Student: The target is the addiction module toxin RelE from the Patescibacteria group: MQGNYSVQIEDFAERHFIKSFQKKYKAHWDITLRAITAELERIDMLLKTDRAETMCDVGGIRIVKTKFKVVKTKESAKTSGNRCIVAWHPDKQFVYVLLIYGKTDLSGSNETAQWTKLVKENYPQYSKIL

The starting minibinder is: NEEESEEEEEDDDDFFLFILFVQLVEEILKKRGKNKKFSDITFEEIKNDPELLKVYFQLFGEDDEAEMKKKMEKFKKRLEQ

Co-folded model of the target and the binder:
Amino acid sequence: MQGNYSVQIEDFAERHFIKSFQKKYKAHWDITLRAITAELERIDMLLKTDRAETMCDVGGIRIVKTKFKVVKTKESAKTSGNRCIVAWHPDKQFVYVLLIYGKTDLSGSNETAQWTKLVKENYPQYSKIL
Amino acid sequence: NEEESEEEEEDDDDFFLFILFVQLVEEILKKRGKNKKFSDITFEEIKNDPELLKVYFQLFGEDDEAEMKKKMEKFKKRLEQ
Repeated sequence: MQGNYSVQIEDFAERHFIKSFQKKYKAHWDITLRAITAELERIDMLLKTDRAETMCDVGGIRIVKTKFKVVKTKESAKTSGNRCIVAWHPDKQFVYVLLIYGKTDLSGSNETAQWTKLVKENYPQYSKIL
Repeated sequence: NEEESEEEEEDDDDFFLFILFVQLVEEILKKRGKNKKFSDITFEEIKNDPELLKVYFQLFGEDDEAEMKKKMEKFKKRLEQ
């Protein structure tokens, strides 16, 4: 079964966040990242559920926030606090993973302001639509 | 509705893991020279194939046979929608 979209994990997400997840979850992280990739390949289906929310939709580009579960852990996608921020480019059939973070990765009280700031700082091409 | 909402969220977690399971099963069968769609694969074929069963356990833990069959039937129907 094949999804409609190609998924690319951006360098910032990999270097800044993924190493922390690999350290914390070890053997379960690789399969979890495959699961994240598989659901993002079907982001149109994912958006029909509570696992994904469109944060903005401007100029044919959608910034989407998703929830994910780490395989073989008790916490659900919702209760874990684990999230992805992705840029969905339907015209290119691509999804770019910009951030992957957990409960403790964003300090402070306003999660939305914090991930928005990180995206603007590290991905200037999206600053105008956020 | 909170109890129903929590069950739907857990079902969605399992459903998207099931999507990866379908993908991995199809990949394994393709490497064996079979271009068989998951819709044509029976529960018995999965239960009696140690490699496919290992993938299931990696994703879902060691469900008993009844629970595996229940998940397979539920999520196969959901994929058809």

Where do they meet?

Tutor: Mostly along binder helix 1. Its F16 lies against target E39, M45, L46, T49 and R51, and its L20 against target I31, R34 and A35. Binder E9, D13 and E27 form salt bridges with target K78, R51 and R34, respectively. Every structure and outcome here is a model's prediction, with no binding measurements behind it.

Student: In round one, are F15->M, F16->Y and E26->F likely to reinforce the interaction?

Tutor: No, they likely undermine it severely. The old residues touch target M45, the patch around R51 and the M1 backbone, but the variant cannot be placed reliably. No single mutation can be blamed.

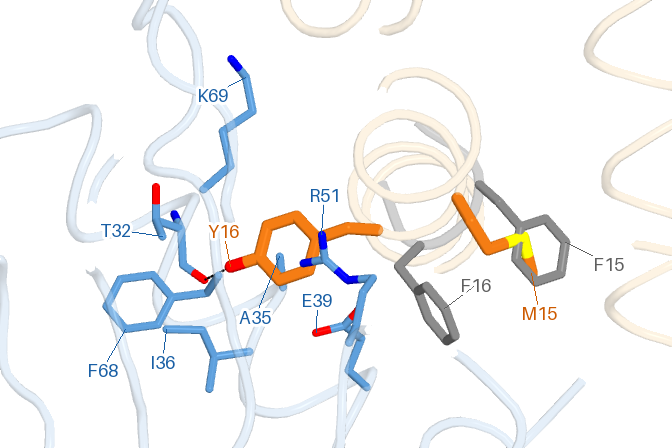
Binder F16->Y and F15->M near target A35, E39 and R51, with old side chains gray, new ones orange and target residues blue. Dashes in these pictures mark polar contacts in a single prediction; the text follows the consensus of the predictions, so the two can differ.

Student: How would F16->M, Q23->N and E26->S change the interaction?

Tutor: They would weaken it greatly. Binder N23 hydrogen-bonds to target E41 and R42, but S26 loses the bond to target M1, and M16 gives up target M45, L46 and T49. A flexible methionine may fill that patch less well than a ring.

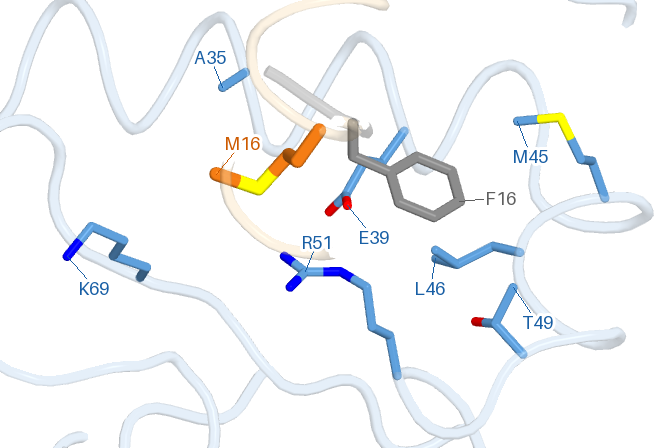
Binder F16->M near target E39, M45 and R51.

Student: Do F16->E, F57->D and L79->V reduce the binder's hold?

Tutor: Yes, the predicted hold falls sharply, and no dependable pose remains. Possibly a carboxylate at 16 is unwelcome beside target E39, though the other mutations could contribute.

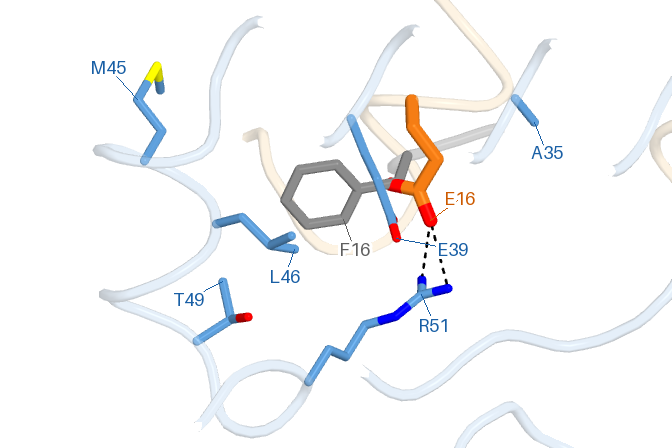
Binder F16->E near target E39, M45 and R51.

Student: Could D12->R, D13->L and E27->A weaken the interaction?

Tutor: Yes, it likely weakens drastically, with no trustworthy pose. The acids that pair with target R51 and R34 are gone, and binder R12 would plausibly repel target R51.

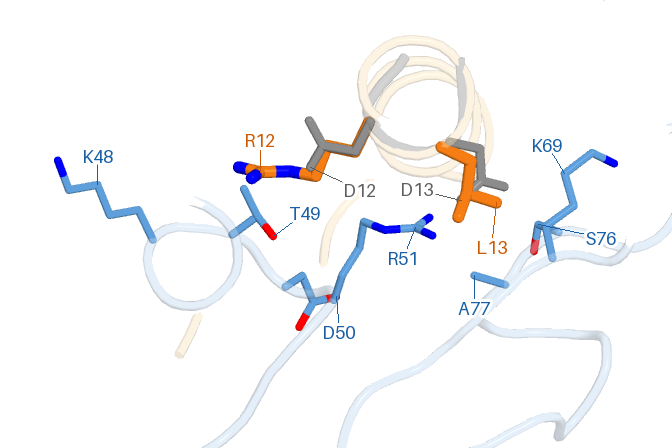
Binder D13->L and D12->R, laid onto the earlier pose, near target T49, R51 and A77.

Student: Is L79->F, in helix 4, likely to reinforce it?

Tutor: No, it is likely undermined. The ring keeps the leucine's contact with target M1 and adds R42, while binder F15 and F16 leave target M45. The extra bulk may disturb how helix 1 sits.

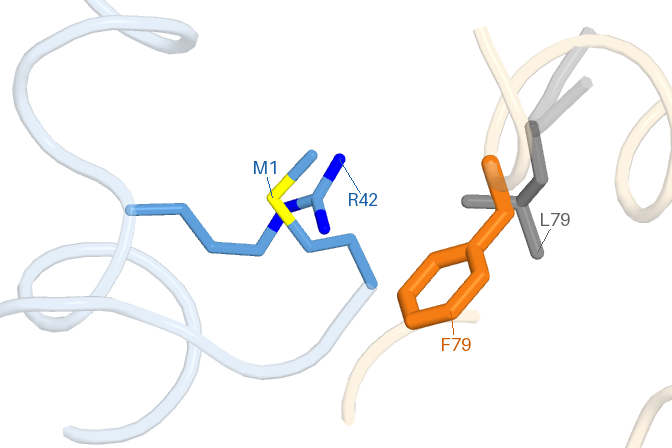
Binder L79->F near target M1 and R42.

Student: How would K74->G, in the same helix, change things?

Tutor: It likely wouldn't change much. Neither residue keeps a contact with the target. Binder E9 loses its salt bridge to target K78, apparently at little cost. The starting design remains the incumbent.

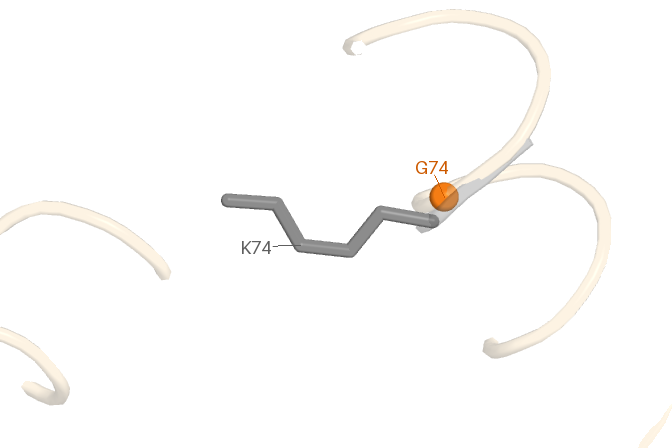
Binder K74->G, with no target residue close enough to draw.

Student: Does F57->L, in helix 3, reduce the hold?

Tutor: No, the predicted hold is about the same. Both side chains only graze target K72, so the ring seems to offer little there. The mutation is not kept.

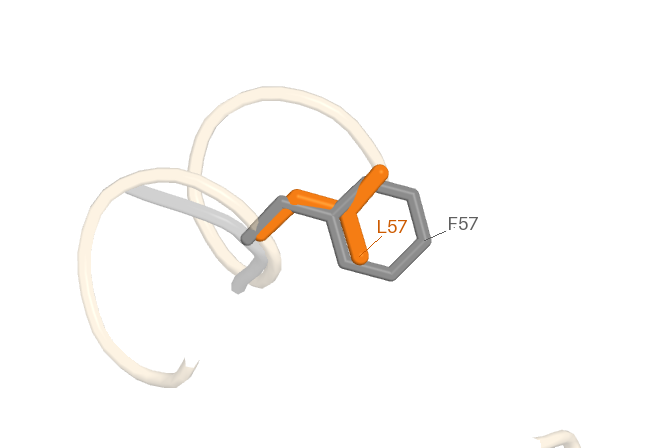
Binder F57->L, with no target residue close enough to draw.

Student: Could E10->K, L20->A and Q58->E weaken the interaction?

Tutor: Unlikely; they should strengthen it, and all three enter the new incumbent. Binder K10, like E10, has no lasting target contact, and E58 only skims target I31, V71 and K72. Binder A20 keeps just target A35, while binder L24 takes over I31 and R34. A smaller residue at 20 may let the helix settle closer, but its share of the gain is not isolated.

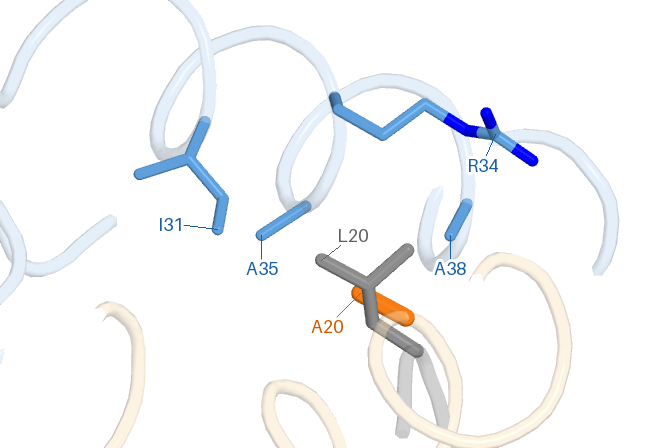
Binder L20->A near target I31, R34 and A35.

Student: Are S5->Y, F16->Y and E26->M likely to reinforce this incumbent?

Tutor: No, they likely undermine it. The pose shifts, with binder Y16 leaving target M45, L46 and T49 and hydrogen-bonding to the target K69 backbone. Binder M26 loses target M1, and position 5 stays out of contact. The new hydrogen bond seems not to repay the losses.

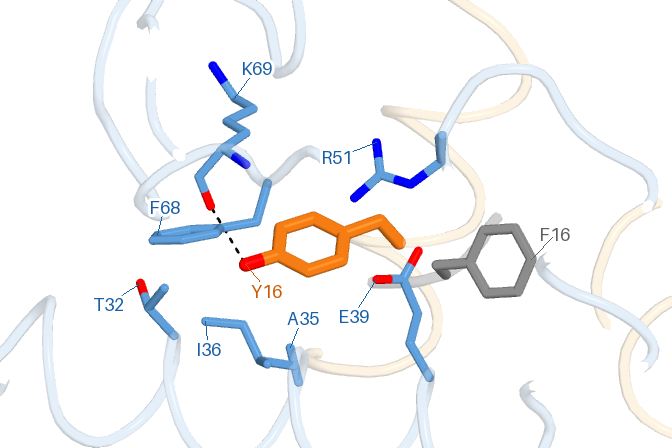
Binder F16->Y near target A35, I36 and K69.

Student: How would E9->R change the interaction?

Tutor: It would weaken it. The glutamate pairs with target K78 while sitting near the like charge of D50; arginine pairs with D50 and faces K78 instead. Each has attraction and repulsion, so the contacts don't explain the preference.

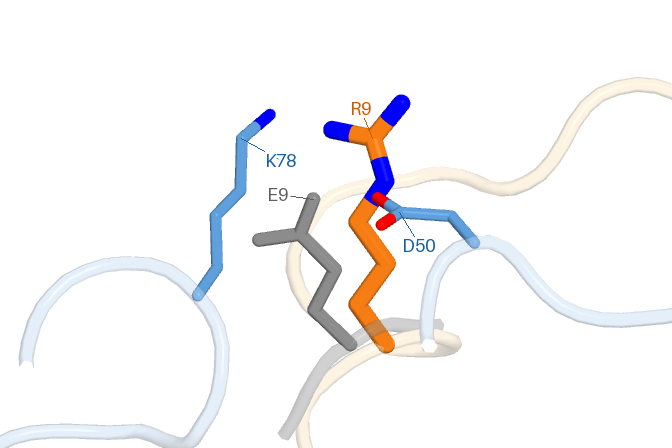
Binder E9->R near target D50 and K78.

Student: Do L17->E, L24->F and R78->H reduce the hold?

Tutor: Yes, the modelled hold drops greatly. Binder E17 gains a salt bridge to target K69, F24 adds target A35, and H78 loses a faint touch on target T49. But the pose moves, and binder D13 loses its bridge to target R51, which may outweigh the gains.

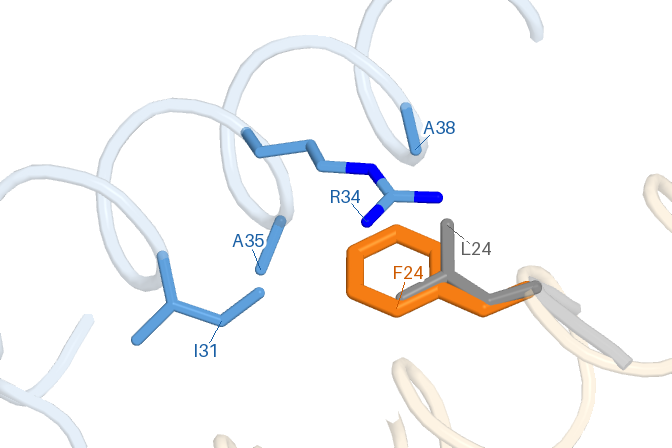
Binder L24->F, with the old binder laid onto the new pose, near target I31, R34 and A35.

Student: Could Q23->I weaken the interaction?

Tutor: Unlikely; it should strengthen it, and I23 joins the incumbent. Glutamine hydrogen-bonds to target R34, E41 and the M1 backbone, whereas isoleucine rests against target I31 and R34. Covering that partly nonpolar surface may be worth more than bonds that water can also supply. Binder F16 also moves from target M45 and L46 toward A35, I36 and K69.

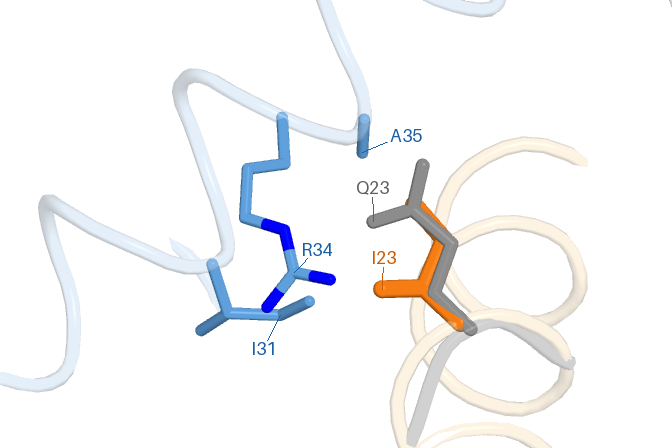
Binder Q23->I, with the old binder laid onto the new pose, near target I31, R34 and A35.

Student: Is D13->P likely to reinforce the interaction?

Tutor: No, it likely undermines it severely, leaving no reliable pose. The aspartate pairs with target R51, touches S76 and hydrogen-bonds to the A77 backbone. Proline lacks that charge and can distort a helix, so either effect could be responsible.

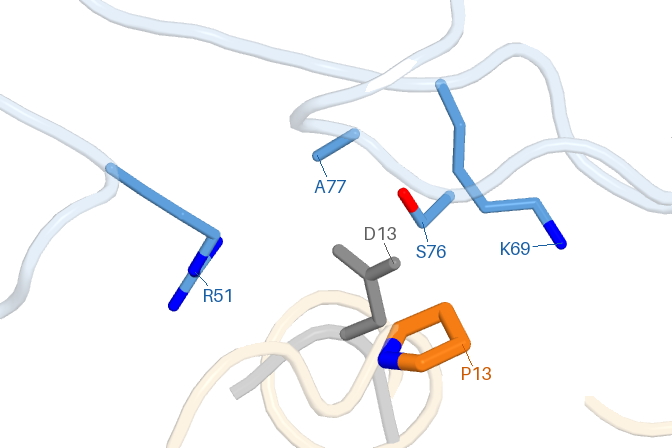
Binder D13->P near target R51, S76 and A77.

Student: How would E9->R, I23->Q and E26->F change it?

Tutor: They would weaken it greatly. The pose shifts, binder R9 again lies between target D50 and K78, and Q23 trades target I31 and R34 for A38 and E41. Position 26 has no stable contact either way. The result fits the earlier single mutations at 9 and 23.

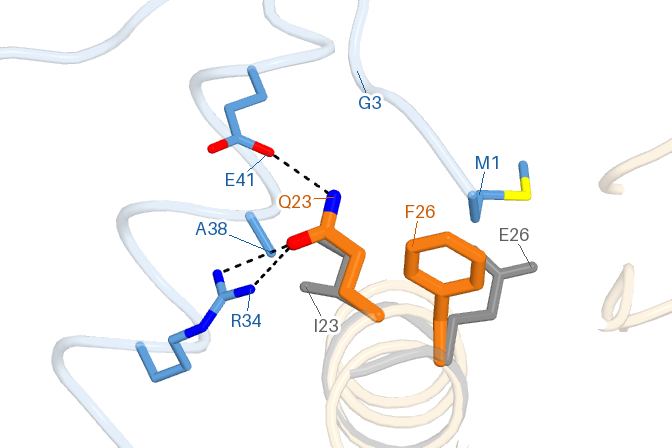
Binder I23->Q and E26->F, with the old binder laid onto the new pose, near target R34, A38 and E41.

Student: Does E58->A reduce the hold?

Tutor: No, the predicted hold is essentially unaffected. Glutamate lies against target K72 and alanine hardly reaches it, suggesting that this contact adds little. The incumbent keeps E58.

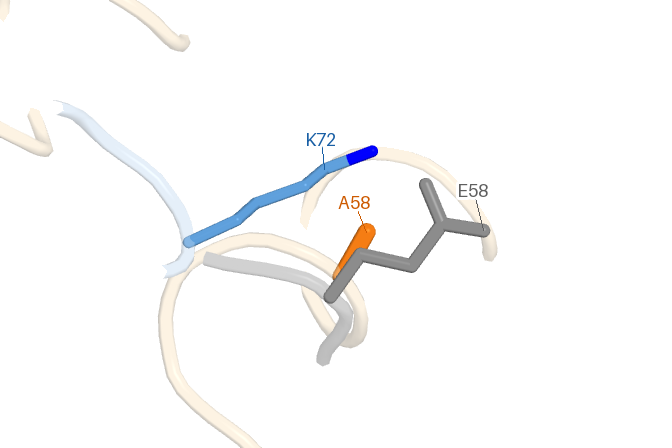
Binder E58->A near target K72.

Student: Could D12->K, D13->H and E26->F weaken the interaction?

Tutor: Yes, it likely weakens drastically, and the binder has no credible placement. As in round four, both acids beside target R51 are replaced and a positive charge arrives at 12. That suggests this patch prefers negative charge, though the mutations are not separated.

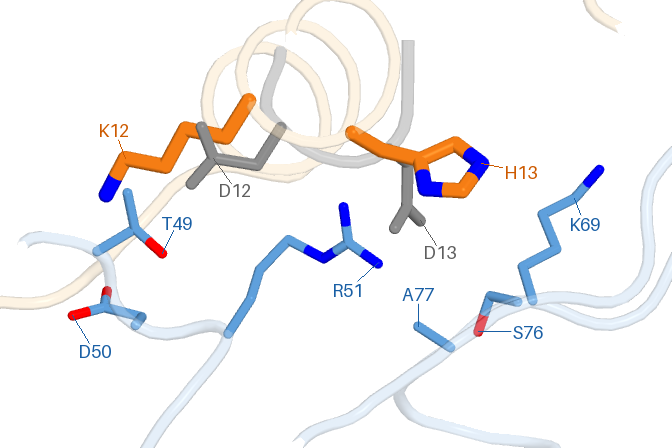
Binder D13->H and D12->K near target T49, R51 and A77.

Student: Is L24->K likely to reinforce it?

Tutor: No, it is likely left as is. Both residues lie against target I31, presumably because lysine's carbon chain can stand in for leucine. The incumbent keeps L24.

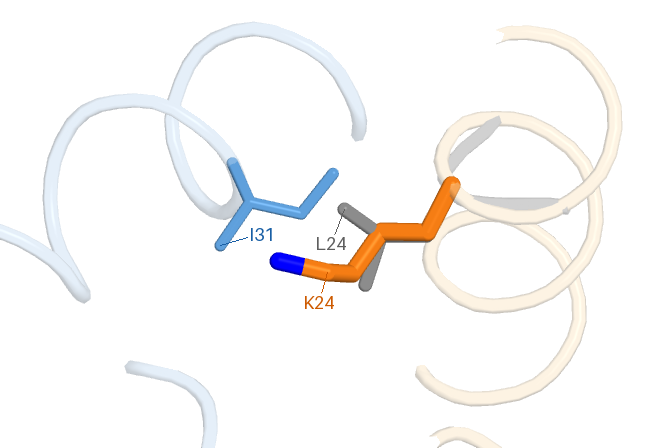
Binder L24->K near target I31.

Student: Which design comes out best overall?

Tutor: The round twelve design, carrying E10->K, L20->A, Q23->I and Q58->E. It is predicted to bind far better than the start, with a confidently modelled interface: NEEESEEEEKDDDDFFLFIAFVILVEEILKKRGKNKKFSDITFEEIKNDPELLKVYFELFGEDDEAEMKKKMEKFKKRLEQ

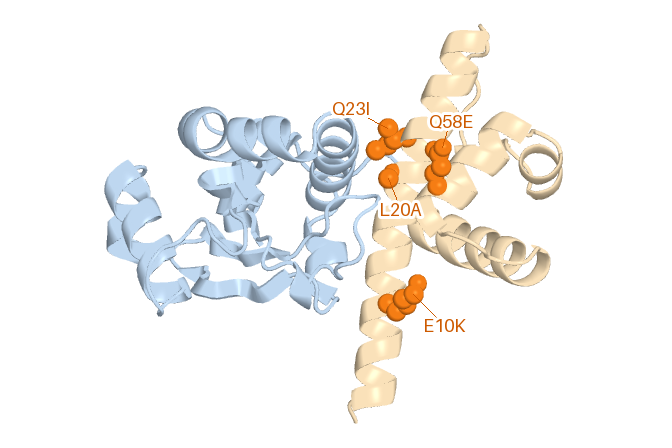
The final complex, with the target pale blue, the binder pale orange and side chains that differ from the start as orange spheres.

Student: So what does this target want from a binder?

Tutor: The predictions favor a helix with acids flanking a nonpolar stripe. Binder D12 and D13 sit by target R51, with D13 forming the salt bridge, and binder E27 pairs with target R34. Of these, only D13 is changed alone.

Along the stripe, they favor phenylalanine at 16, against target A35, I36, E39, R51 and K69, although every replacement there comes with other mutations. They favor isoleucine over glutamine at 23, against target I31 and R34, and possibly a small residue at 20. Binder L24 touches target I31 but can be lysine, and positions 57, 58 and 74 tolerate the single changes tried.

The predictions argue against proline at 13, removing the acids near target R51, arginine at 9 and phenylalanine at 79. They also caution that a new salt bridge or hydrogen bond can accompany weaker modelled binding when the helix shifts and other contacts are lost.